# Nanobody substitutions at the interface with a SET domain-containing protein

The target is a SET domain-containing protein from Bacteroidota: MLSLPHLYVAPSDLGGRGVFTARSIPPETIIELAPVILLSAEDRVIIHETHLHDYYFQWDGNRAAIALGLGSIYNHANQANAAFKLDYEFKQIRFAAVCEISAGSEITVDYRLGAPDMKLWFTDES

The starting nanobody, numbered sequentially rather than by an antibody scheme, is: QVQLQESGGGLVQPGGSLRLSCAASGTISNLDVSGWYRQAPGKERELVASIGLRPGTLYAESVEGRFTISRDNVKNTLYLQMNSLKPEDTAMYYCRDYRSNSWGQGTQVTVSS

All structures and changes in binding described here come from computation, not measurement.

## The CDR loops around target D54 and Y111

The first candidate combines R54Y in CDR2 with R99Y in CDR3. Binder R54 lies against target Y55, Y56, F57 and Y111 and hydrogen-bonds to target backbone, while binder R99 forms a salt bridge with target D54. So edited, the binder is predicted to bind far less strongly. No reliable pose emerges. Losing the arginines' polar contacts may be responsible, but their effects cannot be separated.

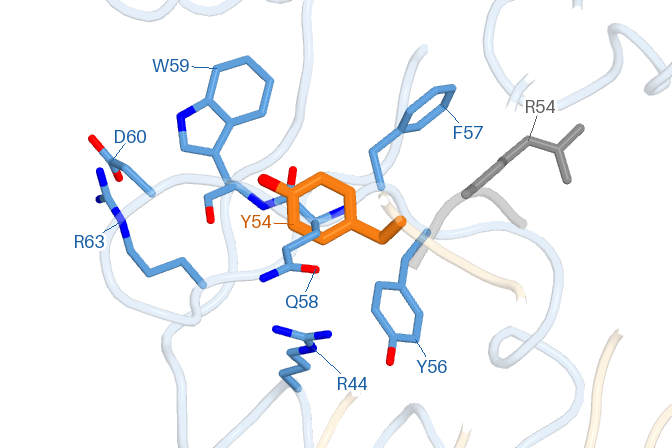
R54Y near target Y56, F57 and Q58, with the old side chain gray, the new one orange and target residues blue. In every panel, a dashed line is a polar contact in that particular model; some don't hold up in repeat predictions, and the text doesn't count them.

V33Y enlarges a CDR1 side chain that rests on target D54. The substitution is computed to enhance affinity, and this candidate becomes the working design. The tyrosine also rests on target D54, perhaps covering it more fully. Elsewhere, the binder's T57 backbone gains a hydrogen bond to target R44, while binder L47 and R54 lose contacts.

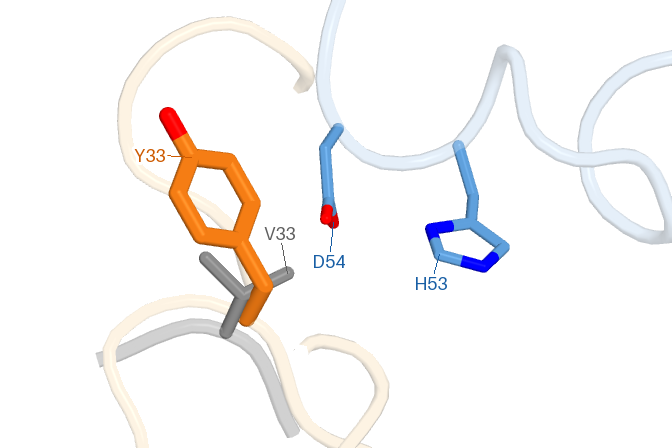
V33Y beside target H53 and D54.

R54K replaces the arginine that contacts target F57 and Y111 and bonds to the target backbone at D54, Q58 and S72. With this substitution, binding is expected to be worse. Lysine adds contact with target Y55 but loses the bond to target D54, possibly because it cannot span the same acceptors.

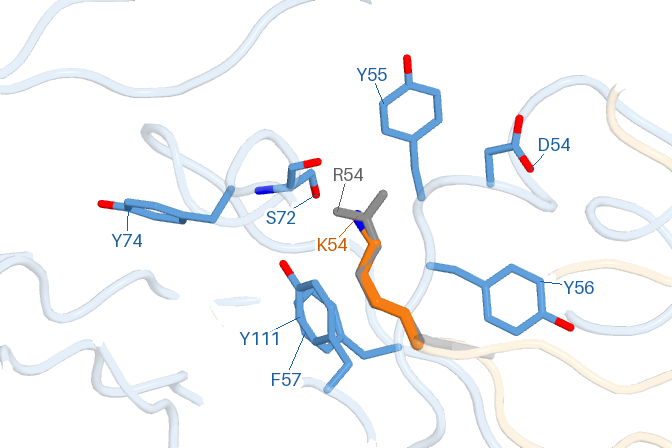
R54K among target D54, Y55, F57, S72 and Y111.

Y33F removes the hydroxyl from the ring against target D54, and S50N replaces a CDR2 serine hydrogen-bonded to target H48. Predicted affinity is severely compromised. The complex cannot be modelled with confidence, so disruption at target H48 is only one possible cause.

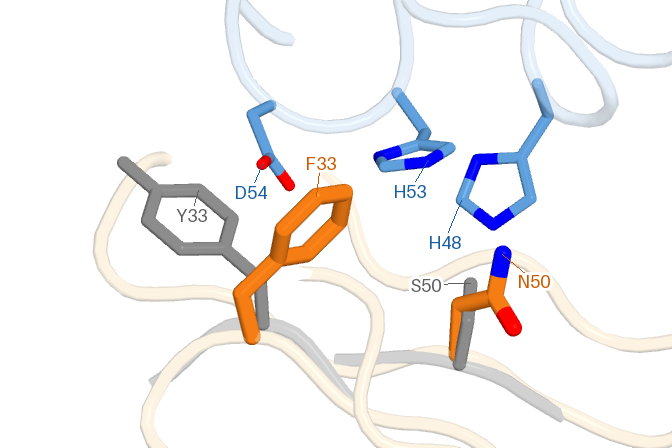
Y33F and S50N near target H48, H53 and D54.

R54K returns alongside P55S, which replaces a proline touching target Y56 and bonded through its backbone to target R44. Next to the working design, this variant is predicted to bind better, and both substitutions are carried forward. The serine keeps those contacts and adds a backbone-to-backbone hydrogen bond with target Y56. Since R54K alone is unfavorable, the gain probably depends on serine's backbone NH, which proline lacks.

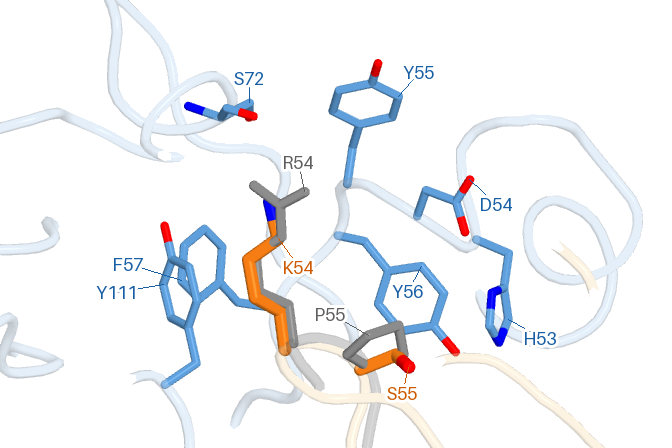
R54K and P55S with target Y55, Y56, F57 and Y111.

## CDR2 and its neighboring loops

Consider L58N with Y98L: binder L58 in CDR2 leans on target R44 and H48, while binder Y98 in CDR3 hydrogen-bonds to target H48 and contacts target H53. The pair greatly hurts modelled binding. The pose moves, and despite new polar contacts, binder S50 leaves target H48 and the backbone bond to target Y56 disappears. These losses seem to outweigh the gains.

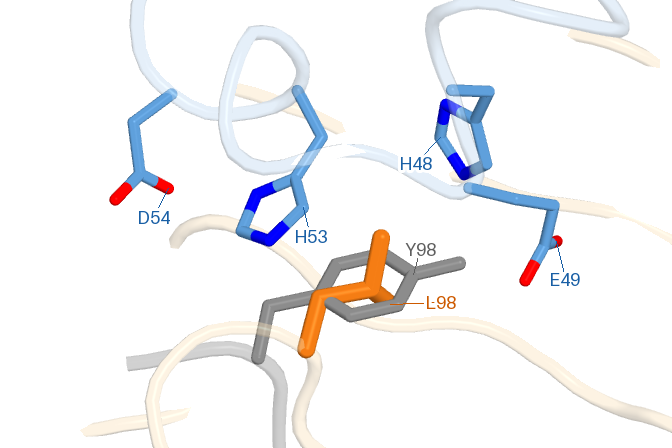
Y98L near target H48 and H53.

K54I and G56K replace the lysine lying against target Y55, F57 and Y111 and a glycine that grazes target R44 and Q58. Edited this way, the binder is expected to bind much less strongly. Its placement is uncertain; a branched residue may fit the aromatic site poorly, or the loop may need glycine's flexibility.

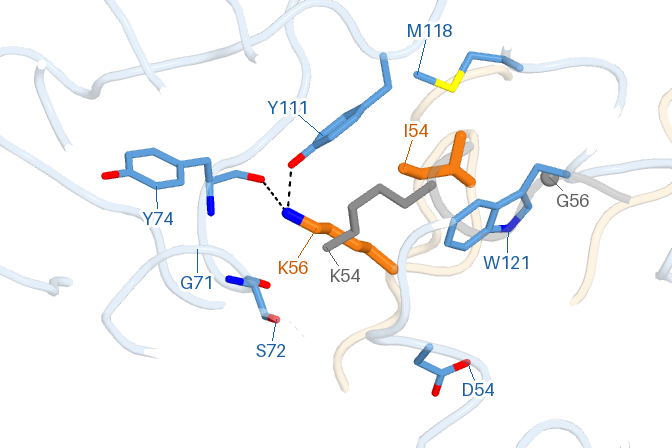
K54I and G56K with target D54, S72 and Y111.

K54V and G56Y exchange the same lysine and glycine for a short branched chain and a ring. The computed effect is a large reduction in affinity. Again no dependable pose results. Valine lacks lysine's reach and charge, although the tyrosine could equally be at fault.

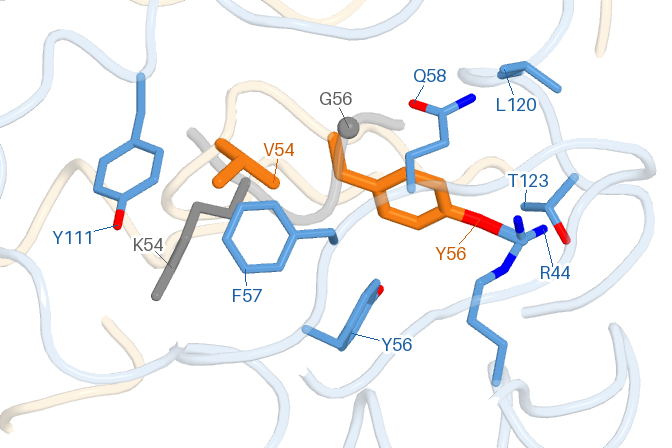
K54V and G56Y with target R44, F57, Q58 and Y111.

G56R replaces that glycine again, and R99N alters a residue that now only brushes target D54. If both are made, predicted binding is far worse. The model settles on no clear arrangement. Because neither original residue makes much contact, a conformational role for binder G56 is plausible, though unproven.

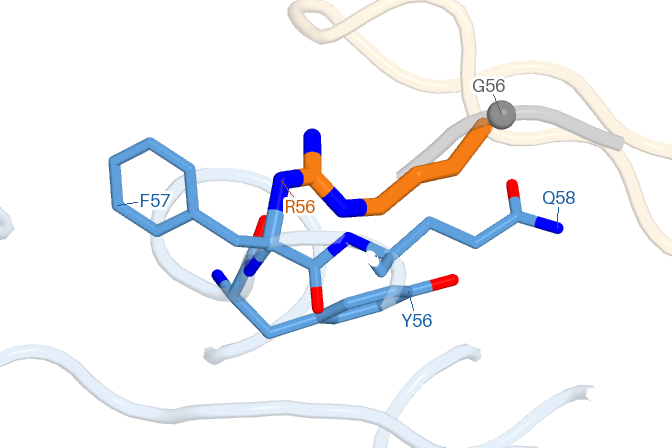
G56R near target Y56, F57 and Q58.

I28T changes a CDR1 residue with no lasting target contact. Predicted affinity is essentially unaltered, and the working design stays as it is. Threonine also makes no lasting contact, which probably explains the tolerance, although binder N73 now touches target R112.

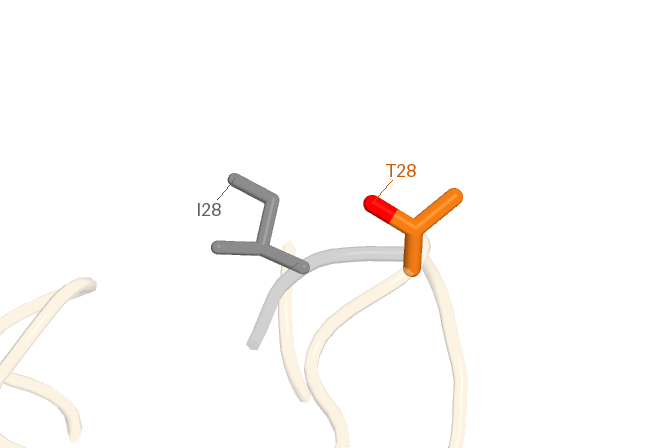
I28T, with no target residue near enough to draw.

## CDR2 against target R44 and Y56

S55I replaces the serine whose backbone bonds to target R44 and Y56. Compared with the working design, the variant is modelled to bind far worse. The binder shifts and loses the bond to target Y56, and its K54 changes backbone partners. Isoleucine has an NH too, so its bulk may prevent the alignment that serine allows.

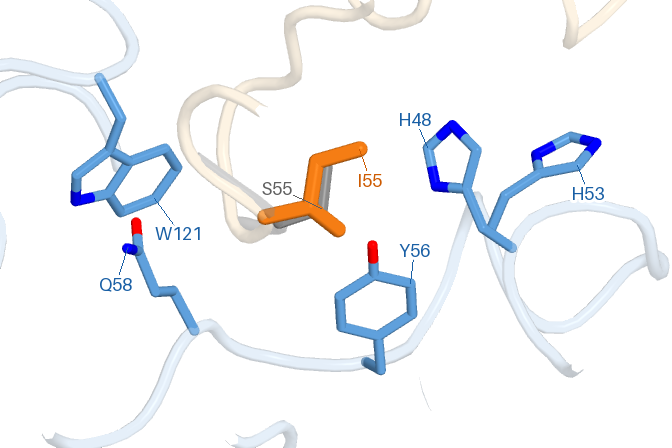
S55I near target H48, Y56 and Q58.

Take next S55L with G56D, altering that backbone-bonded serine and the lightly contacting glycine beside it. Together they sharply hurt predicted binding. No trustworthy pose is available, but the result fits a need for small residues in this stretch.

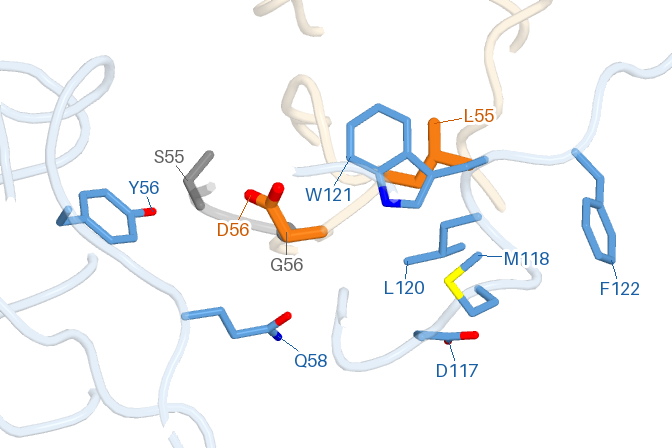
S55L and G56D near target Y56, Q58 and W121.

L58I swaps the leucine against target R44 and H48 for its isomer. With this change, the binder is predicted to bind far less strongly. Isoleucine touches the same residues, and the contacts do not explain the loss.

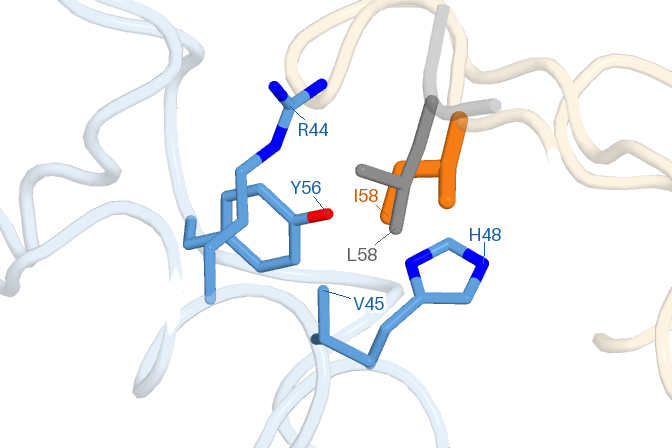
L58I beside target R44, V45 and H48.

## The surface from target R44 to F57

Y33F and Y98D alter the tyrosines that meet target D54 and the target H48/H53 pair, respectively. In the modelled complex, the combination is strongly affinity-reducing. The pose changes, both new residues make only glancing contact, and binder framework Y37 loses target E49. Aspartate may be too short to cover the histidines and unwelcome near the target's acidic residues.

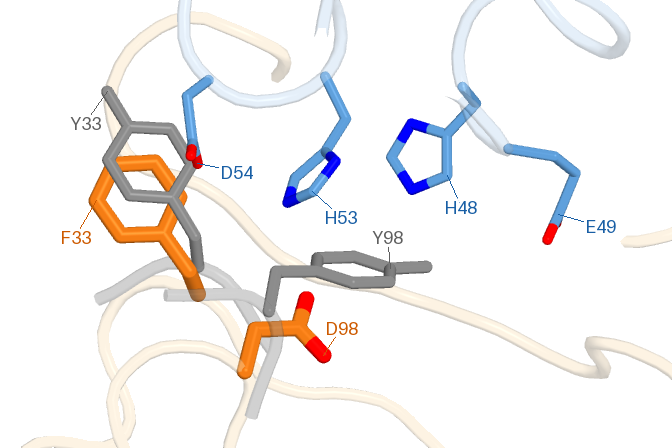
Y98D and Y33F with target H48, E49, H53 and D54.

Y33L replaces the ring on target D54, while R96N removes a CDR3 salt bridge to target E49. With both made, binding is expected to be much worse. Neither new residue holds a contact, and the repositioned binder loses hydrogen bonds to target E49 and Y56. The salt bridge may help anchor the pose, but its role is not isolated.

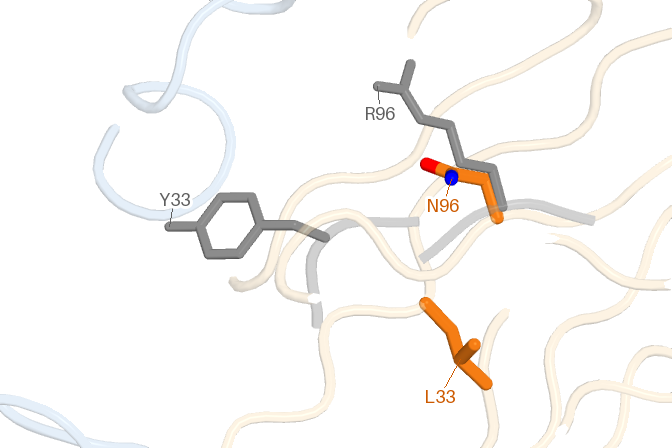
Y33L and R96N, with no target residue close enough to show.

L58K puts a positive charge where leucine meets target R44 and H48. Computed affinity is heavily compromised. Lysine retains both contacts and reaches target V45, while binder Y37 loses its packing against target E49. Repulsion from target R44 may contribute, although the L58I result suggests that leucine's shape also matters.

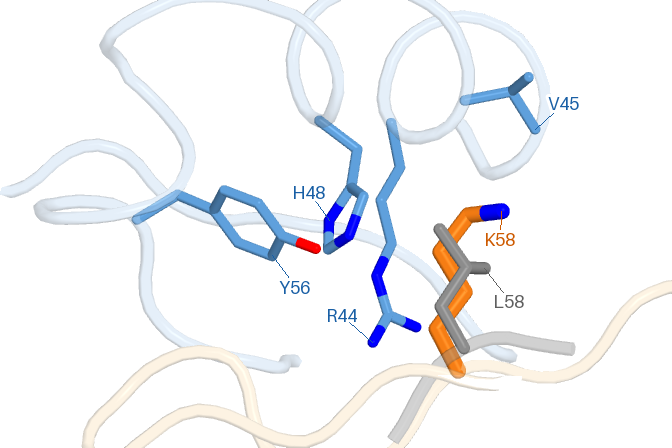
L58K beside target R44, V45 and H48.

S55K and L58Y enlarge the serine at target Y56 and the leucine at target R44 and H48. Relative to the working design, this candidate is predicted to bind far worse. Its pose is unresolved; poor steric fit would agree with the single substitutions at both positions.

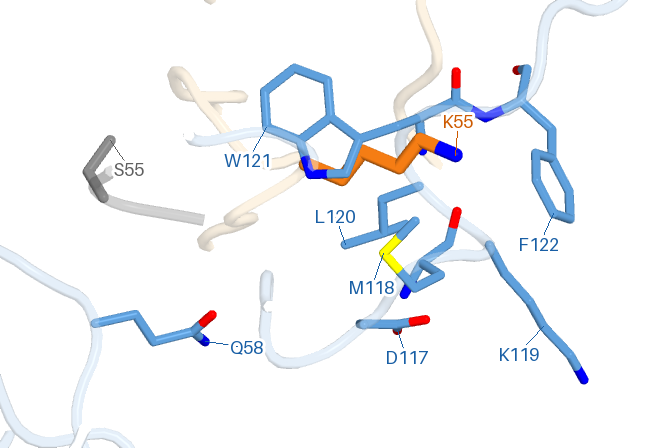
S55K near target Q58, D117 and W121.

Now consider K54G with Y98N, replacing the lysine against target Y55, F57 and Y111 and the ring against target H48 and H53. The pair badly hurts computed binding. No convincing complex is found, plausibly because two patches lose packing at once.

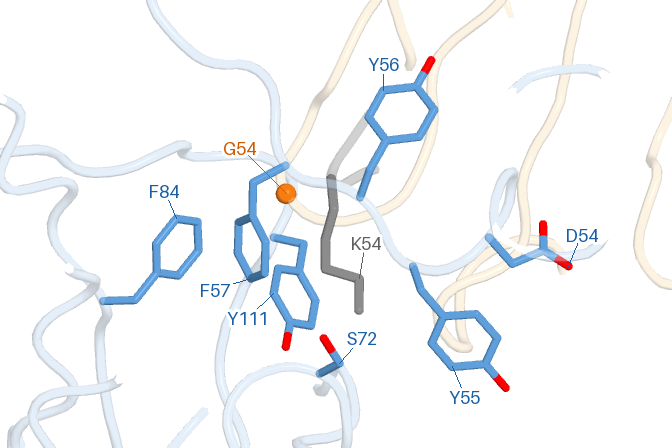
K54G among target Y55, F57 and Y111.

I28T, at the noncontacting CDR1 position, is paired with Y33N, which replaces the tyrosine resting on target D54. So edited, the binder is predicted to bind more strongly, and both substitutions are kept. Asparagine hydrogen-bonds to target D54, although binder K54 loses its bond to target S72. As I28T alone is about neutral, the gain probably comes from giving the aspartate a well-placed donor.

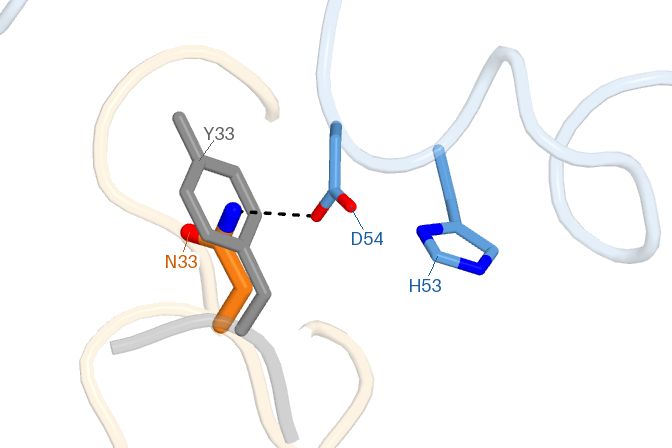
Y33N beside target H53 and D54.

## The whole interface

The best design carries I28T, V33N, R54K and P55S and is predicted to bind far better than the starting nanobody, with a confidently modelled interface: QVQLQESGGGLVQPGGSLRLSCAASGTTSNLDNSGWYRQAPGKERELVASIGLKSGTLYAESVEGRFTISRDNVKNTLYLQMNSLKPEDTAMYYCRDYRSNSWGQGTQVTVSS

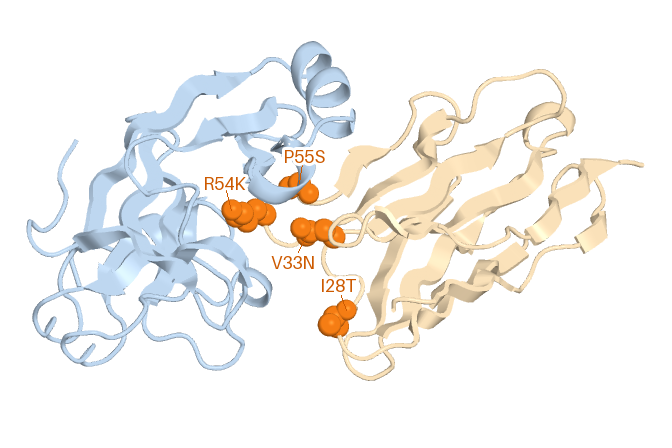
The final complex, with the target pale blue, the binder pale orange and side chains that differ from the start as orange spheres.

The predictions favor a CDR2 that pairs its backbone with target Y56 and Q58. Binder position 54 suits a long, positive side chain against target Y55, F57 and Y111, with lysine favored only alongside S55. Binder position 55 suits a small residue with a free NH, and position 58 prefers leucine to isoleucine or lysine. Binder G56 is best retained, although it is only ever replaced alongside another substitution.

Around this loop, the predictions favor asparagine at binder position 33, facing target D54. The best design also keeps S50 and Y98 against target H48, Y37 and R96 against target E49, and D32 against target R112, though none is tested alone. The changes to avoid are added bulk at binder positions 55 and 56, uncharged replacements at 54, and combinations that strip contacts from target H48 and E49.